Fitting an antibody Fv to a glutathione binding-like protein

The chemical problem at this site was to cover exposed aromatic and aliphatic side chains on a largely helical surface while also accommodating the charged residues around them. Burying nonpolar surface generally helps binding, but only if the shapes match and nearby charges and backbone groups still find partners. The target was a glutathione binding-like protein from Hyphomicrobiales, possibly a single domain of it.

Target sequence: MQPEGSTGRYRQQSWLNFIASELHKMYSPWLFHPEYGTQAQDVARQKIAERLGVVESHLAKSGPYLAGERFSAADAYLFTIVGWSAFTKVDLTAFPQLRAFMDRVGARPNVRAAMQAEGMKIAA

Starting Fv: VH: EVQLLESGGGLVQPGGSLRLSCAASGFTVSSYGMSWVRQAPGKGLEWVSAIYGRSGLKYYADSVKGRFTISRDNSKNTLYLQMNSLRAEDTAVYYCARAPQPGQIGFELWGRGTLVTVSS VL: QSVLTQPPSVSAAPGQKVTISCSGSSSDPSLMFFSWYQQLPGTAPKLLIYDSNKRASGIPDRFSGSKSGTSATLGITGLQTGDEADYYCGTIDLFILEYVFGGGTKLTVL

Backbone model:
């Protein structure tokens, strides 16, 4: 396993890349665009569930946050993307550690500021 | 027959606590987005908190984070708001509200509200 | 925290059309799904429009909603004296999943 401290930044960047390529790109172009058809949306939900399983397992071992004990921009980004599950019919009942993570991050006051720094990536 | 009924409001001192209840009938609370919305006397609407769908994700306005906790008891079909460390600015009518459809945003079904007064 | 700005008041005569604006920051891409609410004096709010342009159950088609960028508009045609009320827009902030209401608009039917 990675040592704590100096490698925490590399783990944060790795999670940012995973969220962008494996989760965000599955939620946004498919689930907000019903004109692509129900088959495409069902495939997207299936692939999202697989990726959420990776996150669930990681949080079970290494929580409370993605890179360890300290909140970072990766946590804010994950929180935003997974939060879209409420409006895109992605079922989170199988992911109790992820649900606990969502409640934990959602209770924090500065999440929008961290996500605002990342918000240009979502629009792009 | 679809209804929401709030209870638990009253007069409380600053720093005190109250628990609001919202009894639902005619639908299953765990299927919908459920929210608390408040309105101070003579003021506009302010969203307070929500809990969404079967996954039960919880969200809070910054003004109440760390002081208020939303929850539900599915066996009683009831939504709750636990309010701690109350302040004068929390004085308001508190409404319970439900989304139009599962997975939708907005507040279609509203209760009548319950008044919370935070005063010395 | 996202902010939705509404005019404090609007007025029009019975039978006329009125629009009520709801302006979010043009740089805020999180504001996509708008709702509109009517609040008659002494009553709980009533949903008029959700998902920016869909009428709630039982709402007549003289109420309409639209969205342009991060702003929304409520249109009311054939104004009636019973339409005199406070009107609120609302939206979810897609970044933090927190809801926000506009400050409200008082509609007077003269």

All structures here were computer models, and the binding outcomes were predicted from them rather than measured. Binder residues are marked HC (heavy chain) or LC (light chain) and numbered sequentially along each chain, not by an antibody scheme. Each candidate was made from, and compared with, the parent sequence, meaning the best design up to that point.

1. HC I105F/LC F95L probably impaired binding severely. In the parent sequence, HC I105 in CDR-H3 rested against target F87. LC F95 in CDR-L3 lay against target R112, M115 and I122, and its backbone hydrogen-bonded to target T80. The candidate could not be placed reliably on the target, so its new contacts were unknown. A ring may have crowded F87, or leucine may have fitted its surroundings poorly, but the pair could not separate these explanations. Neither edit was kept.

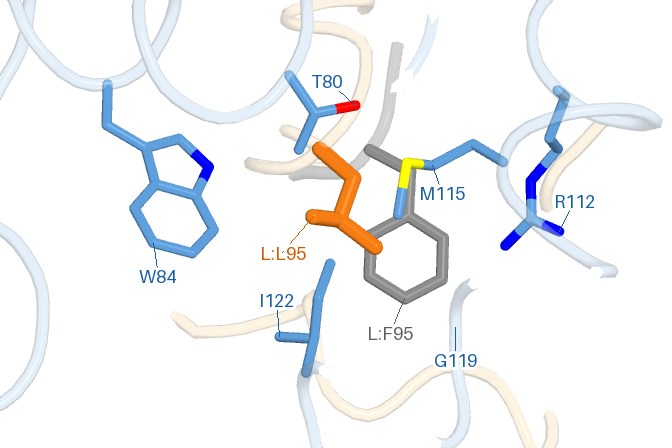
LC F95L laid onto the parent pose near target T80, R112, M115 and I122, with the old side chain gray, the new one orange and target residues blue. These views use one predicted model apiece and draw its polar contacts as dashes; a bond that most other predictions lack is treated as absent in the text.

2. The LC D93K variant was predicted to engage the target far less strongly than the parent sequence did. This CDR-L3 aspartate had formed a salt bridge with target R112, and with lysine no dependable pose emerged. The likely reason was that the edit both removed an attraction and put a positive charge beside the arginine. The aspartate stayed.

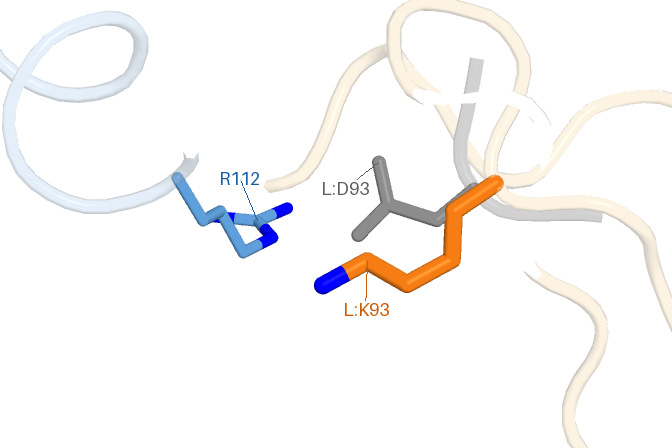
LC D93K laid onto the parent pose beside target R112.

3. After HC Y52E/LC F95V, the computed affinity was much lower. HC Y52 in CDR-H2 had covered target A86 and F87, a nonpolar patch where a carboxylate would shed water with little in return. Valine also replaced the LC F95 ring near target M115 and I122 with a short, branched group. The binding mode became uncertain, and either edit could have been responsible. Both were dropped.

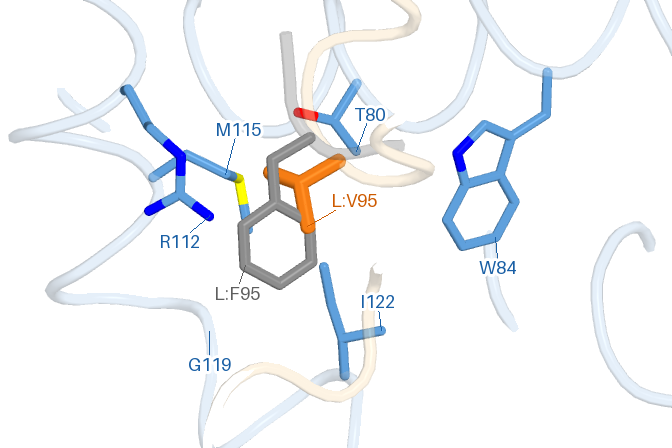
LC F95V laid onto the parent pose near target T80, R112, M115 and I122.

4. Computationally, the binder carrying HC L57W bound unfavorably compared with the parent sequence. The CDR-H2 leucine had nestled against target L92 and M102. Tryptophan kept those contacts and reached target R99, but nearby HC S55 lost both its side-by-side contact with target L92 and its hydrogen bond to that residue's backbone. The larger ring seems to have displaced the loop, costing more than it added. Leucine was retained.

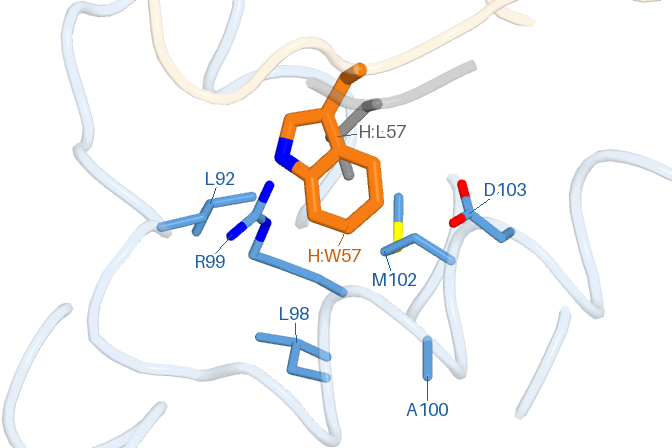
HC L57W near target L92, R99, M102 and D103.

5. With LC D28G/L97W, the predicted affinity fell steeply. LC D28 in CDR-L1 had made a salt bridge to target R112, whereas glycine held no lasting contact. LC L97 in CDR-L3 had sat against target T80 and G83. Tryptophan spread across target F79, G83, W84 and F87 and hydrogen-bonded to the T80 backbone, so a wider footprint accompanied a poorer result. The lost charge pair, the added bulk or both could have been the cause, and neither edit went forward.

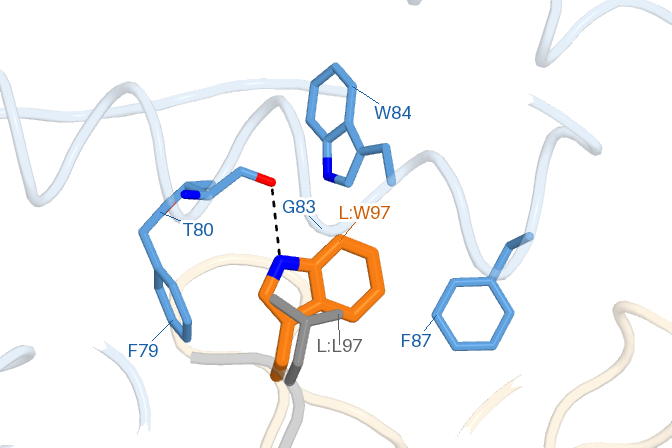
LC L97W among target F79, T80, G83, W84 and F87.

6. For the HC Y52M variant, the modeled interface bound about as well as before. Methionine covered target A86 and F87, just as tyrosine had. This suggested that neither the aromatic ring nor the hydroxyl was essential, and that a long, flexible nonpolar chain could do the same job. With no clear gain, the parent sequence kept tyrosine.

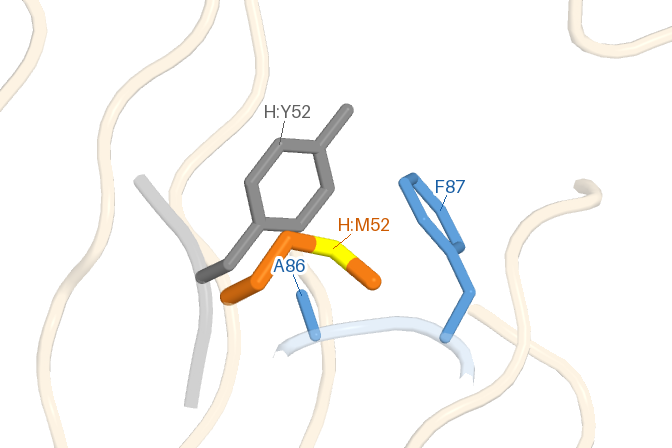
HC Y52M beside target A86 and F87.

7. HC G56Y probably made little difference to binding. The CDR-H2 glycine had no persistent contact, while tyrosine reached target T93 and R99. Its neighbors also shifted: HC S55 met target S85, HC L57 met target G83, and HC R54 gained a backbone-to-backbone hydrogen bond with target L92. However, HC S55 lost its own hydrogen bond to that leucine. Gains and losses apparently cancelled, and the edit was not adopted.

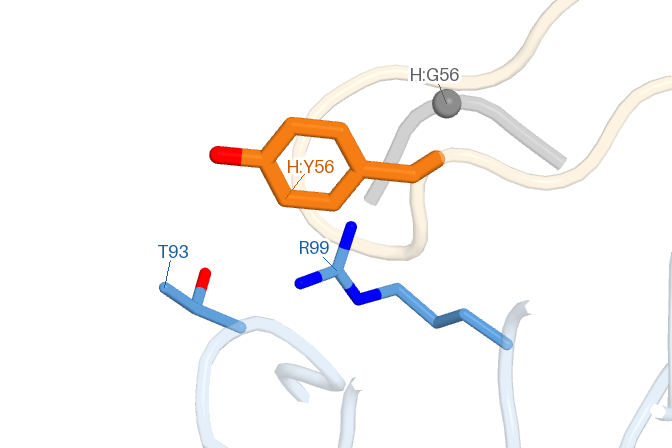
HC G56Y beside target T93 and R99.

8. The LC P29A variant was predicted to engage the target more strongly than the parent sequence did. The CDR-L1 proline had only grazed target A123, and alanine made no sustained contact, so the contacts did not explain the gain. Removing proline's backbone restriction may have let the loop settle more comfortably. This candidate became the parent sequence.

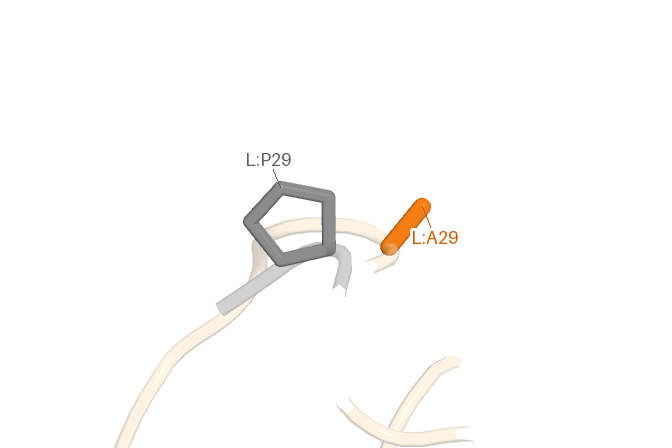
LC P29A, with the old binder laid onto the new pose and no target residue close enough to be drawn.

9. After HC S55E/LC F95G, the expected affinity was far lower. HC S55 had tucked against target L92 and hydrogen-bonded to its backbone, while LC F95 had leaned on target M115 and I122 with its backbone bonded to target T80. The candidate introduced a charge at the first site and removed the side chain at the second. No trustworthy pose remained to show which mattered, and the pair was rejected.

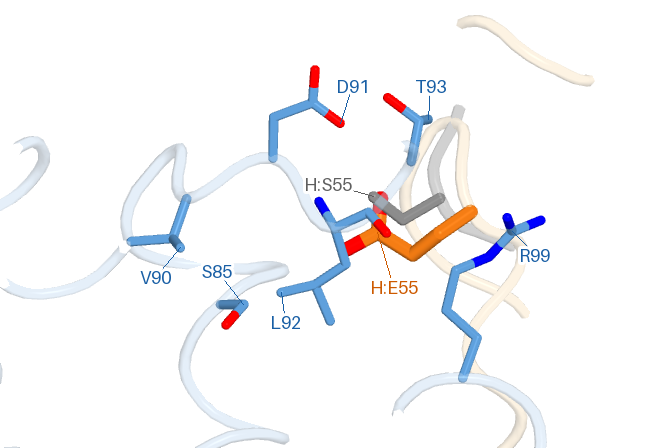
HC S55E laid onto the parent pose near target D91, L92, T93 and R99.

10. Computationally, the binder carrying HC S55E alone bound very unfavorably compared with the parent sequence, again without a reliable pose. This edit was therefore enough to account for the previous result. Serine could approach the backbone of target L92 closely, whereas glutamate is longer, cannot donate a side-chain hydrogen bond when ionized, and may have been repelled by target D91. Serine stayed.

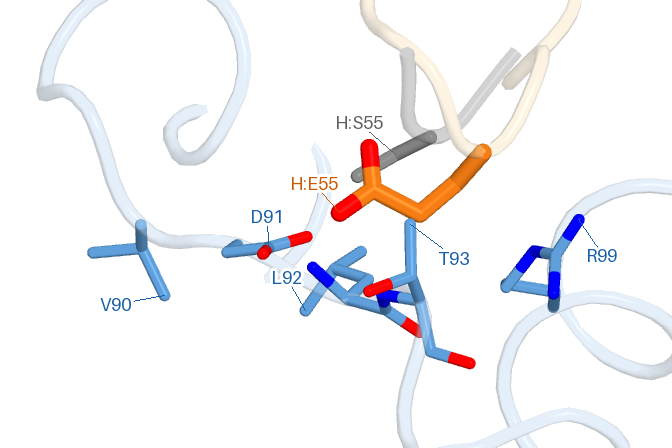
HC S55E laid onto the parent pose near target V90, D91, L92 and T93.

11. With HC I105P/LC F95G, the predicted affinity rose. Proline kept the contact that isoleucine had made with target F87. Glycine only brushed target T80, M115 and I122, and the backbone hydrogen bond to T80 was gone. Meanwhile, in CDR-L1, LC M32 gained contact with target F32 and LC F33 with target F87. A stiffer CDR-H3 and a less bulky CDR-L3 may have let the light chain approach these rings, although neither edit could be credited alone. The LC F95 ring was evidently dispensable here, so its loss need not explain candidates 1 and 3. Both edits entered the parent sequence.

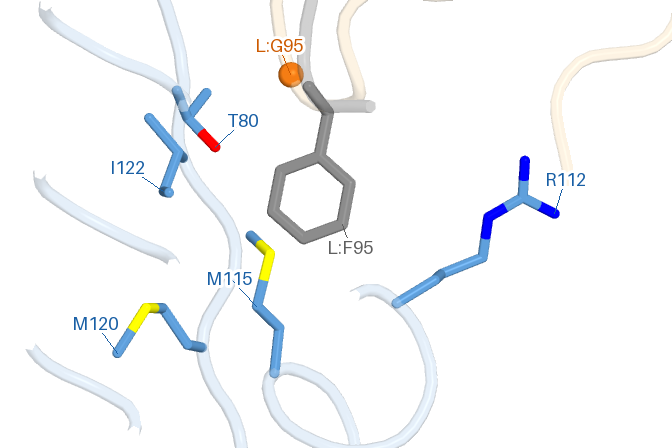
LC F95G near target T80, R112, M115 and I122.

12. For the HC P105I/LC A29P variant, the modeled interface bound worse. This restored two starting residues while keeping LC G95. Isoleucine still met target F87 and the returning proline skimmed target K121 and I122, but LC F33 lost its contact with F87. Glycine alone thus did not deliver the full predicted benefit, though the two reversions could not be weighed separately. HC P105 and LC A29 were kept.

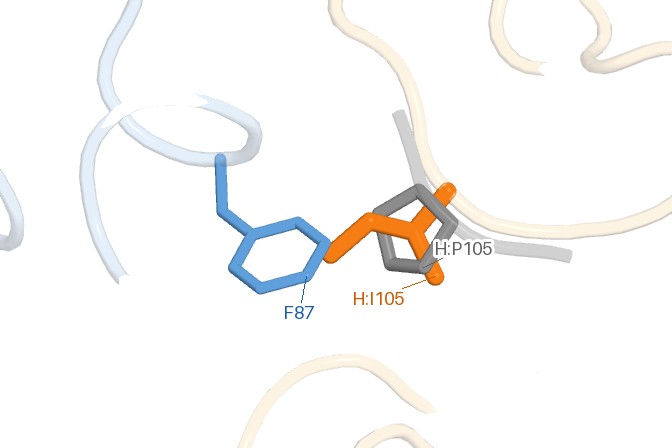
HC P105I beside target F87.

13. HC Y52V probably impaired binding badly. Tyrosine's contacts with target A86 and F87 gave way to a complex that could not be modeled with confidence. Since methionine had been tolerated, being nonpolar was apparently not enough. Valine may have been too short to reach the patch, or too bulky next to the backbone. The edit was discarded.

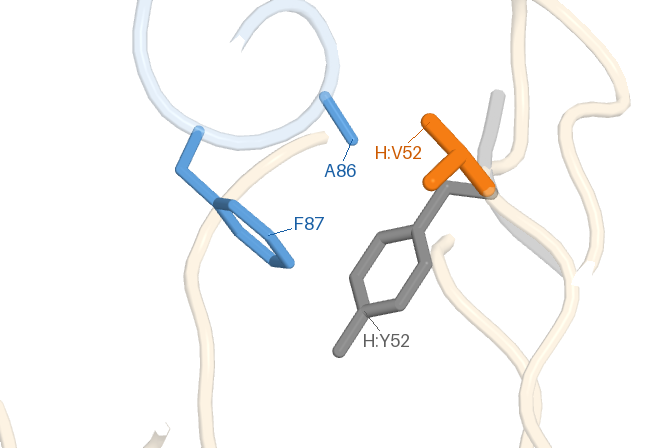
HC Y52V laid onto the parent pose beside target A86 and F87.

14. The HC Y52I variant was predicted to engage the target much less strongly than the parent sequence did, and it too lacked a credible pose over target A86 and F87. Isoleucine is close to methionine in size but, like valine, branches at the beta carbon. Tyrosine and methionine do not, which suggested that this position needed reach and a slim base. Tyrosine remained.

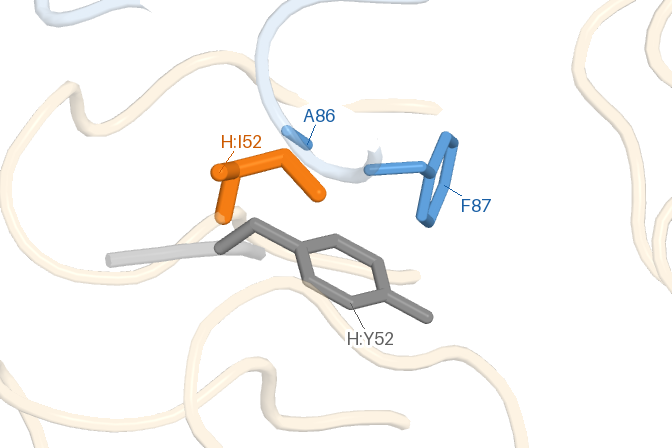
HC Y52I laid onto the parent pose beside target A86 and F87.

15. After LC L97F, the computed affinity was much lower. Leucine had fitted against target F79, T80 and G83. Phenylalanine kept T80 and G83 but exchanged F79 for W84 and F87. Elsewhere, HC D62 gained a salt bridge to target R112 while LC F33 lost target F32. The ring may have wedged the Fv into a poorer orientation, which would also fit the tryptophan in candidate 5. Leucine was kept.

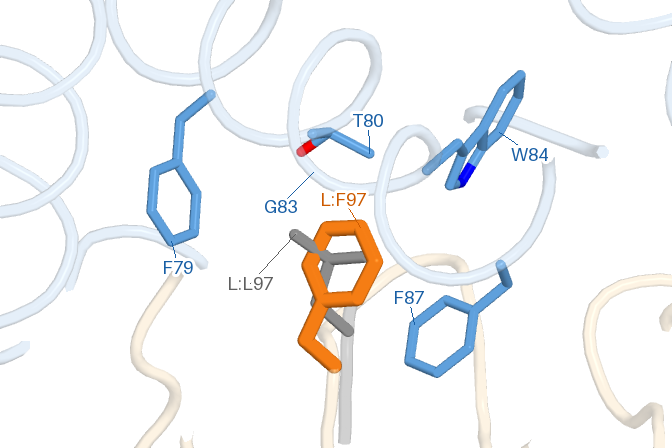
LC L97F among target F79, T80, G83, W84 and F87.

The best design overall was candidate 11, which differed from the start by HC I105P and LC P29A/F95G. It was predicted to bind far better than the starting Fv, with a confidently modeled interface.

Final Fv: VH: EVQLLESGGGLVQPGGSLRLSCAASGFTVSSYGMSWVRQAPGKGLEWVSAIYGRSGLKYYADSVKGRFTISRDNSKNTLYLQMNSLRAEDTAVYYCARAPQPGQPGFELWGRGTLVTVSS VL: QSVLTQPPSVSAAPGQKVTISCSGSSSDASLMFFSWYQQLPGTAPKLLIYDSNKRASGIPDRFSGSKSGTSATLGITGLQTGDEADYYCGTIDLGILEYVFGGGTKLTVL

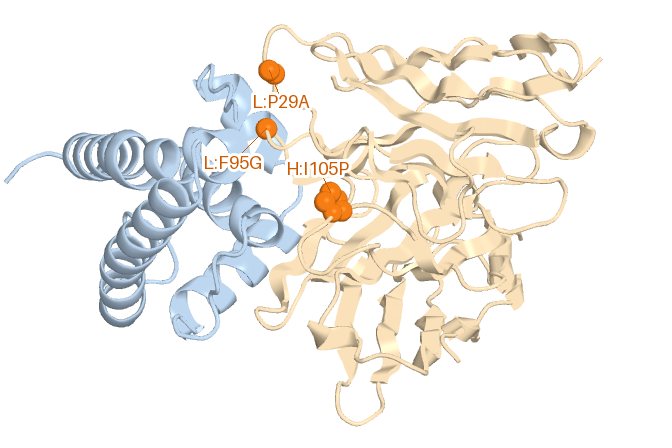
The whole final complex, with the target pale blue, the binder pale orange and the side chains that differ from the start as orange spheres.

The predictions favored close nonpolar coverage of target F87 and its neighbors. In the final model HC Y52, HC P105, LC F33, LC I92 and LC L94 surrounded that ring, while LC M32, F33 and L94 covered target F32. HC position 52 suited tyrosine or methionine. Leucine was preferred at LC 97, against target F79, T80 and G83, and at HC 57, against target L92 and M102. A small hydrogen-bonding serine suited HC 55, beside the target L92 backbone. Proline at HC 105 and glycine at LC 95 were favored as a pair, on top of alanine at LC 29.

The models also favored complementary charges, with HC K58 facing target D103 and an acidic residue facing target R112, a role filled by LC D28 and D93 at the start and LC E98 at the end. They argued against lysine at LC 93, glutamate at HC 55, beta-branched residues at HC 52, tryptophan at HC 57 and aromatic rings at LC 97, even where a larger side chain touched more of the target.